The target is a MoaD/ThiS family protein from Clostridia.

Target sequence: MQRVWVKVLFWEVEEELRGGTWLTVPAGATLADLFHVMVGRYPRFAAAVEGNPRLVLAMVDGVVRPDLRYKLAPDVRVVFYPALAGG
Starting binder sequence: EKLLEVEGVKLDPKDYPGDFLLLIVRREKDKKGNEYLKATLYKYDAKKRKLTKVGEILVADVNDPKEMKKFKKKVKKLVKKHRGGLPVQVVFTD

Predicted starting complex, target first:
């Protein structure tokens, strides 16, 4: 297990996600794995993103990571924000 | 390899096949604490390894639906003007 810090921008989600919180995820977890953990734990986040990873983009330690298959190191800081849907 | 950095946003050039557009939408506050949005469009020239600002659009009142509609139209038009088949990376930040 490892921990990652996660914050969500823009959406009206749970207050701890708007301020940022530490979550525990399996070692070797990806951004997609973190997204799904959050959908399972945070009902307002799940509703905002419609359970759909195509509606989010992420930065890891301030770096834009367009591929949610990006593998997370321990103690990284992740920010999820809205994707602009094409079309 | 060095990361690209602009307006506090970092990007890894390896994530992009070549030239791309970067649209940064930033939520900012004026002197009185009122929120507004600023959309800034950059073009990445992979040969020069350089990001160049190609446009900027502001909305003065995020709570005014007419202003937000105008903002969205202007942003869409600006992106379309410069896109030319390039992938677009969007970033929302504050």
């Amino acid at each position: 297990m490892q921990r990652v810090w996660v914050k969500v921008l823009f959406w009206e989600v749970e207050e701890e996600l708007r301020g940022g919180t530490w979550l525990t995820v399996p070692a070797g977890a990806t951004l997609a794995d973190l997204f799904h953990v959050m959908v399972g734990r945070y009902p307002r986040f799940a509703a905002a993103v419609e359970g759909n990873p195509r509606l989010v983009l992420a930065m890891v330690d301030g770096v834009v990571r367009p591929d949610l298959r990006y593998k997370l190191a321990p103690d990284v800081r992740v920010v999820f924000y809205p994707a602009l849907a094409g079309g | 390899e060095k990361l690209l950095e602009v307006e506090g946003v970092k990007l890894d050039p390896k994530d992009y096949p070549g030239d791309f557009l970067l649209l940064i939408v930033r939520r900012e506050k004026d002197k009185k604490g009122n929120e507004y949005l600023k959309a800034t469009l950059y073009k990445y020239d992979a040969k020069k390894r350089k990001l160049t600002k190609v446009g900027e659009i502001l909305v003065a009142d995020v709570n005014d639906p007419k202003e937000m509609k105008k903002f969205k139209k202007k942003v869409k038009k600006l992106v379309k003007k410069h896109r030319g088949g390039l992938p677009v990376q969007v970033v929302f930040t504050d």

Every structure, contact and outcome described here is the output of a structure prediction model, and none has been tested in an assay.

The first mutant carries two substitutions on the binder's final strand, V90->W and V91->L. In the starting design, V90 makes a backbone hydrogen bond to the target's Y81 and its side chain rests on L84, while V91 sits against Y81. The pair is predicted to weaken binding. W90 keeps the hydrogen bond and reaches A83 as well as L84, and L91 touches V64 as well as Y81. The contacts therefore don't explain the loss, though the added bulk may fit poorly. The starting design remains the best design so far.

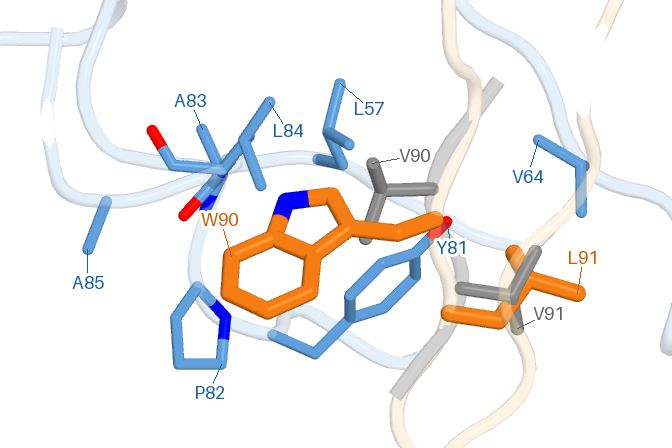
V90->W and V91->L, with the old side chains in gray, the new ones in orange, and target residues including V64, Y81, A83 and L84 in blue. Each close-up shows one of several predicted models, with close polar atoms joined by dashes; the text counts only contacts that most of the models share.

Next comes a single substitution on the same strand, Q89->N. Q89 lies against the target's V64. This mutant scores above the starting design in the prediction and becomes the best design so far. N89 itself has no steady contact with the target, and the backbone hydrogen bond from V90 to Y81 disappears. Elsewhere, the binder's K10 now meets G62, L37 meets F10 and D94 meets L9. Perhaps the shorter side chain lets the binder settle slightly differently, with those contacts as the gain.

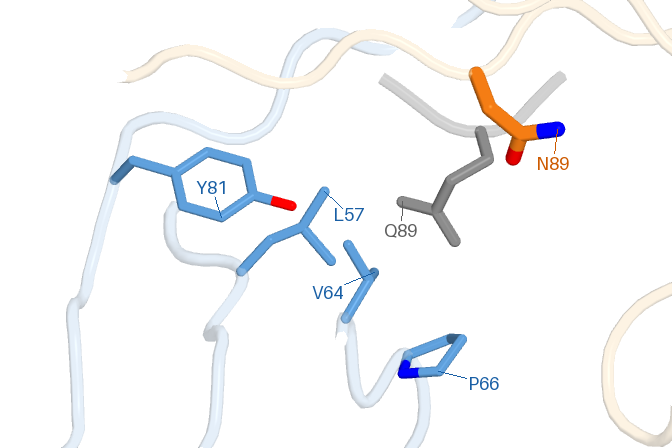
Q89->N, drawn with the target's L57, V64, P66 and Y81.

The next mutant combines R27->Q, on strand 3, with F92->H, on the final strand. R27 lies along the target's F10, and F92 fills a greasy patch made by F10, Y81, P82 and L84. The predicted effect is negative, so neither substitution is kept. Q27 only grazes F10, and H92 loses L84 while holding the other three. V25 picks up F10, but K10 lets go of G62. Histidine is smaller and more polar than phenylalanine, which may suit this patch less well, but the two changes can't be separated.

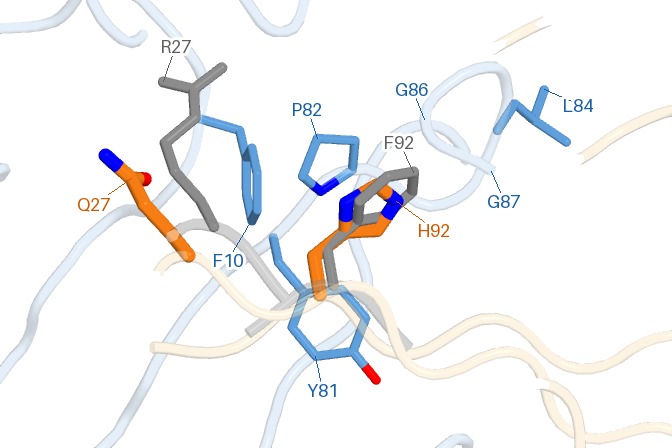
R27->Q and F92->H near the target's F10, Y81, P82 and L84.

V62->K changes a loop residue that has no steady contact with the target. In the prediction this mutant comes out level with the best design so far, which is left unchanged. K62 finds no steady partner either, and that probably explains why so little happens.

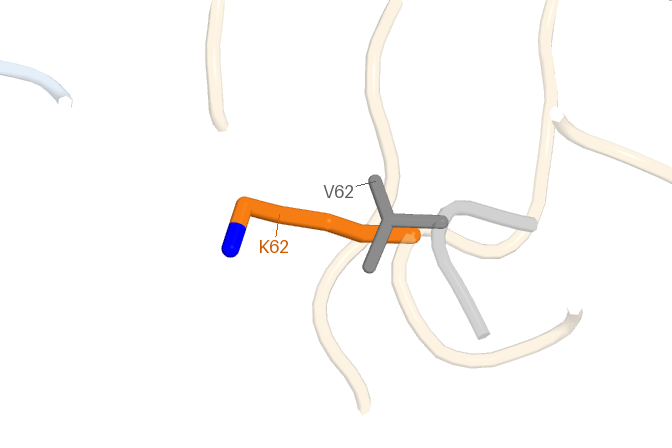
V62->K, with no target residue close enough to be drawn.

Another pair on the final strand follows: V88->K and V91->I. V88 brushes the target's G86 and G87, and V91 sits against M59 and Y81. The mutant falls far behind in the prediction and is dropped. K88 actually gains, since its side chain hydrogen-bonds to the backbone of G86 and lies over both glycines. I91, however, trades M59 and Y81 for V64, and K10 and D94 lose their hold on G62 and L9. The bulkier isoleucine may upset the fit at 91, though K88 could share the blame.

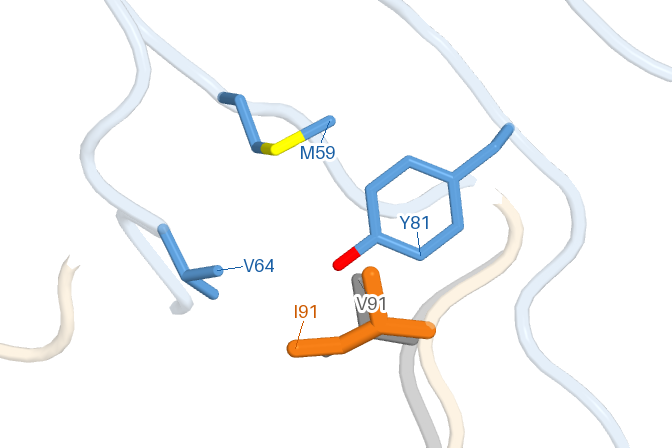
V91->I beside the target's M59, V64 and Y81.

K10->W and V25->L come next, on two neighboring strands. K10 pairs backbone to backbone with the target's G62 and V64, and its side chain covers G62 and V63; V25 just reaches F10. Together the substitutions are predicted to weaken binding by a wide margin, and the best design so far stands. W10 keeps every contact K10 had, and L25 has no steady one. What goes missing is the packing of R27 and L37 against F10. That loss may matter, but the contacts don't show which substitution causes it.

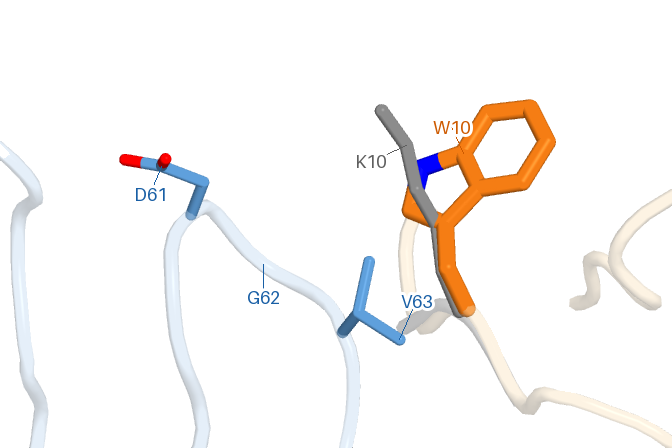
K10->W over the target's D61, G62 and V63.

This mutant joins V9->A, on strand 2, to R83->Q, on a helix. V9 lightly touches the target's G62 and V64, and R83 skims G86. The pair is expected to hurt badly, and both residues revert. A9 still grazes G62, while Q83 has no steady contact. V90 regains its hydrogen bond to Y81 and V91 reaches V64, yet K10 loses G62, R27 loses F10 and D94 loses L9. Alanine offers less greasy surface than valine, which may loosen this edge, but R83->Q can't be ruled out.

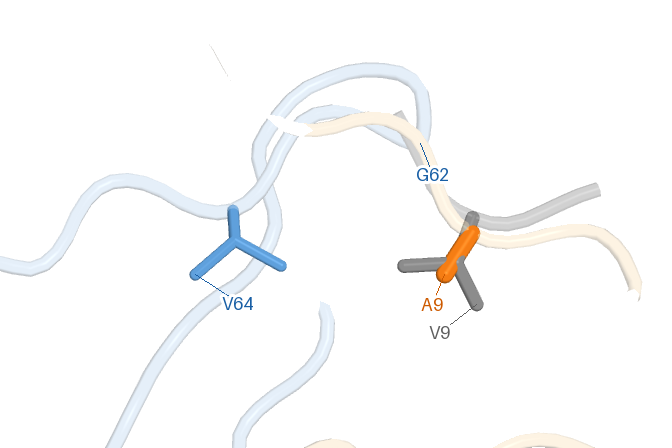
V9->A near the target's G62 and V64.

G8->N and V88->E are tried together. G8, in a loop, lightly touches the target's G62, and V88 brushes G86 and G87. The mutant scores far below the best design so far, which carries on as before. N8 still grazes G62, E88 has no steady contact, and K10 loses its packing on G62. Replacing a greasy valine with a charged glutamate may cost the light contact with the glycines, though the asparagine was changed at the same time.

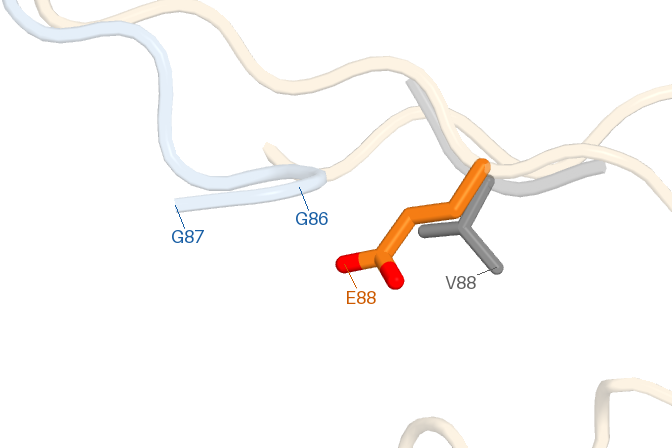
V88->E beside the target's G86 and G87.

K10->I and D94->W alter two charged residues. K10 holds the backbone pairing with the target's G62 and V64 and covers G62 and V63, while D94, near the chain's end, forms a salt bridge with K7 and rests on L9. The predicted effect is strongly negative, and the substitutions are discarded. The model can't place either new side chain with confidence, so there are no contacts to read. Tryptophan has no charge to offer K7, which is one plausible cost.

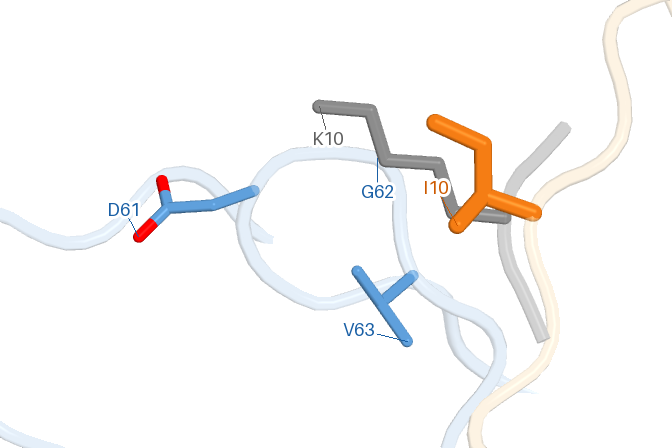
K10->I over the target's D61, G62 and V63.

T93->I is tested alone. T93, on the final strand, lightly touches the target's L9, F10 and M59. This mutant lands far behind the best design so far, and threonine stays. I93 has no reliable placement in the model, so the contacts leave the reason open.

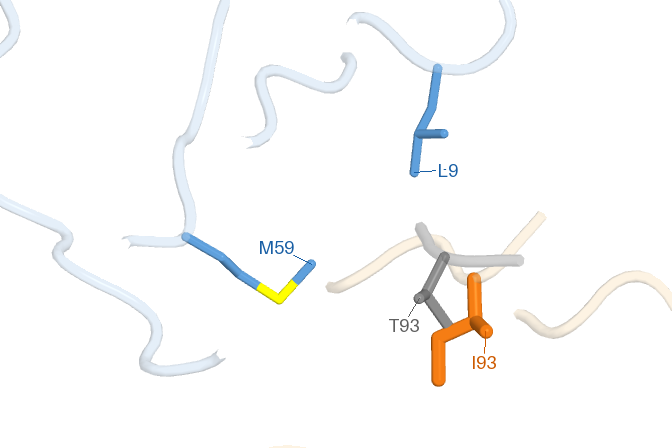
T93->I near the target's L9 and M59.

L37->M and F92->L both swap one greasy residue for another. L37 leans on the target's F10, and F92 covers F10, Y81, P82 and L84. The prediction sees no real difference, and the best design so far keeps its leucine and phenylalanine. M37 loses its steady contact, and L92 holds only F10 and P82. Both new residues are still hydrophobic, which may be why the lost contacts cost so little.

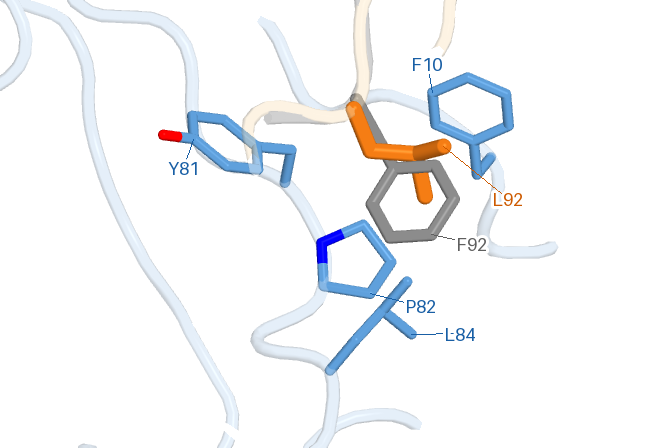
F92->L against the target's F10, Y81, P82 and L84.

The next mutant pairs R27->I with T93->I. R27 lies along the target's F10, and T93 lightly touches L9, F10 and M59. The two together are predicted to strengthen binding, and this mutant is the new best design so far. I27 still packs against F10, and I93 skims L9 and M59. The binder's E35 gains a salt bridge with the target's R18, while K10 loses G62 and L37 loses F10. T93->I alone did badly in the same background, so its effect depends on its company. An uncharged, greasy residue at 27 may suit F10 better than arginine, but R27->I alone is untested.

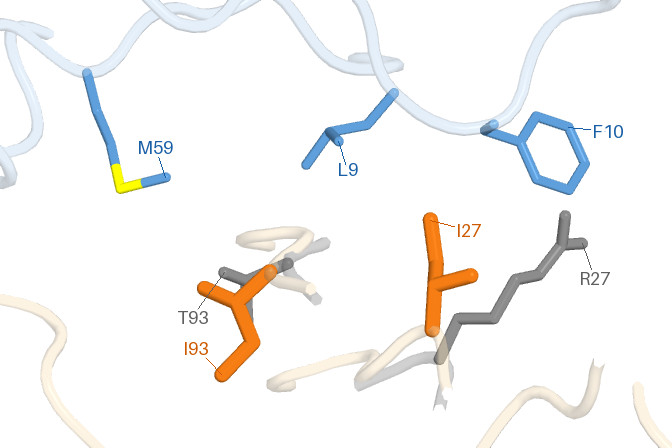
R27->I and T93->I near the target's L9, F10 and M59.

V91->W is a single substitution in the middle of the final strand, where V91 touches the target's M59, V64 and Y81. It is expected to hurt, and by a large margin, so valine remains. The model gives W91 no trustworthy position. Tryptophan is much larger than valine, and the likely reason is that it doesn't fit here.

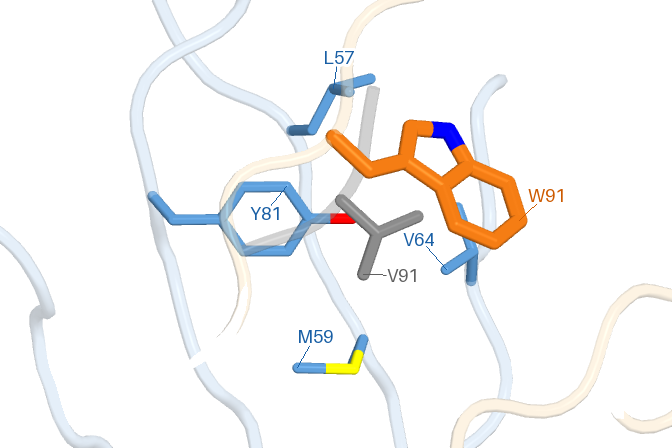
V91->W beside the target's L57, M59, V64 and Y81.

L3->F and V62->K change two loop residues. L3 lightly touches the target's V63, and V62 has no steady contact. This mutant comes out ahead in the prediction and becomes the best design so far. F3 now packs on V63. K62 hydrogen-bonds through its side chain to the backbone of F10, lies against F10 and forms a salt bridge with E12, despite sitting near the like-charged R18. V9 also gains M59, while E35 comes close to the like-charged E12. Lysine's attraction to E12 may help, yet V62->K alone made no difference in an earlier background, so the credit stays shared.

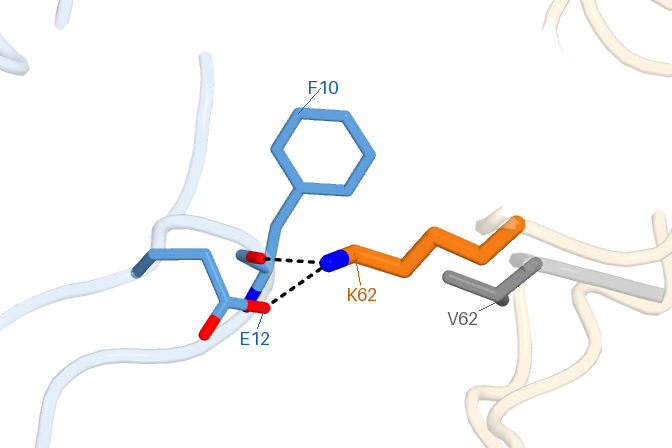
V62->K beside the target's F10 and E12.

I93->V and D94->Y sit side by side at the binder's end. I93 skims the target's L9 and M59, and D94 forms its salt bridge with K7 and rests on L9. The mutant scores far below the best design so far, and both residues are retained. Neither new side chain is placed with confidence. Tyrosine lacks the negative charge that pairs with K7, a likely cost, although the valine may contribute.

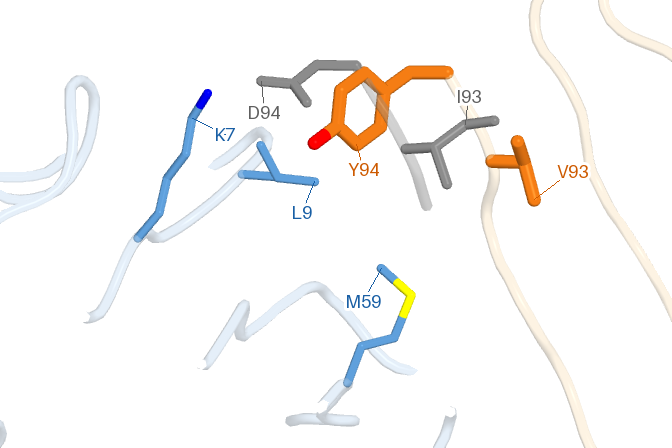
I93->V and D94->Y near the target's K7, L9 and M59.

V88->L and F92->L are combined next. V88 packs against the target's G87, and F92 covers F10, Y81 and P82. The pair is predicted to weaken binding greatly and isn't adopted. L92 keeps all three contacts and adds L9, and V90 regains its hydrogen bond to Y81. L88, though, has no steady contact, V9 loses M59, and I27 loses both L9 and F10. Since F92->L was harmless alongside L37->M, the larger leucine at 88 is a suspect, but not a proven one.

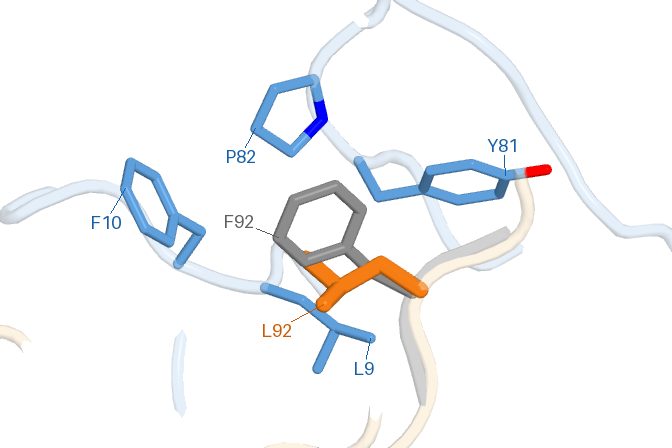
F92->L against the target's L9, F10, Y81 and P82.

F3->M and K10->R are conservative changes. F3 packs on the target's V63, and K10 holds the backbone pairing with G62 and V64 while covering V63. The predicted effect is neutral, and the best design so far is unchanged. M3 still packs on V63, and R10 keeps everything K10 had while adding a side-chain hydrogen bond to the backbone of D61. The swaps preserve greasy character at 3 and positive charge at 10, which may explain the tie.

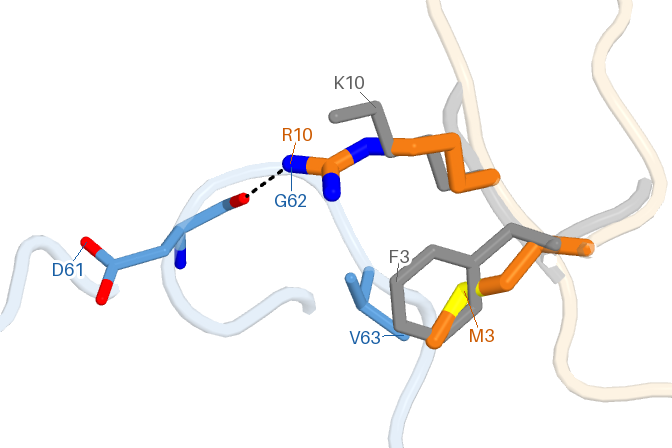
F3->M and K10->R near the target's D61, G62 and V63.

The overall best is therefore the mutant that added L3->F and V62->K to the earlier gains. It differs from the start by L3->F, R27->I, V62->K, Q89->N and T93->I, and is predicted to bind far better than the starting design.

Final binder sequence: EKFLEVEGVKLDPKDYPGDFLLLIVRIEKDKKGNEYLKATLYKYDAKKRKLTKVGEILVADKNDPKEMKKFKKKVKKLVKKHRGGLPVNVVFID

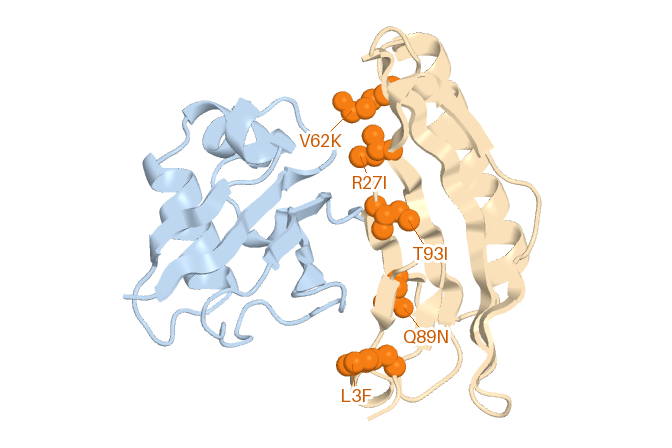
The whole final complex, with the target in pale blue, the binder in pale orange, and the side chains that differ from the start as orange spheres.

What this target wants, as far as the predictions show, is a snug, greasy final strand framed by well-placed charges. At 91, which faces M59, V64 and Y81, they favor valine: leucine, isoleucine and tryptophan all fall behind, although only tryptophan was tested alone. Valine is also the safest choice at 88, where lysine, glutamate and leucine each fail in company. Position 92 needs a hydrophobic side chain for F10, Y81 and P82; phenylalanine serves well, leucine gives mixed results, and histidine does poorly in its one pairing.

Around F10, the predictions favor isoleucine at 27 together with isoleucine at 93, but not isoleucine at 93 beside the original arginine. At 3, a greasy residue such as phenylalanine or methionine covers V63. Position 10 appears to want a positive charge, lysine or arginine, along with its backbone pairing to G62 and V64. Aspartate at 94 answers K7, and both aromatic replacements lose, though always with a partner change. Lysine at 62 can answer E12, but its benefit depends on the background. The contacts of L11 with V64, D12 with R65 and E35 with R18 look useful, but those binder residues were never varied. The main things to avoid are extra bulk at 91 and the loss of charge at 10 or 94.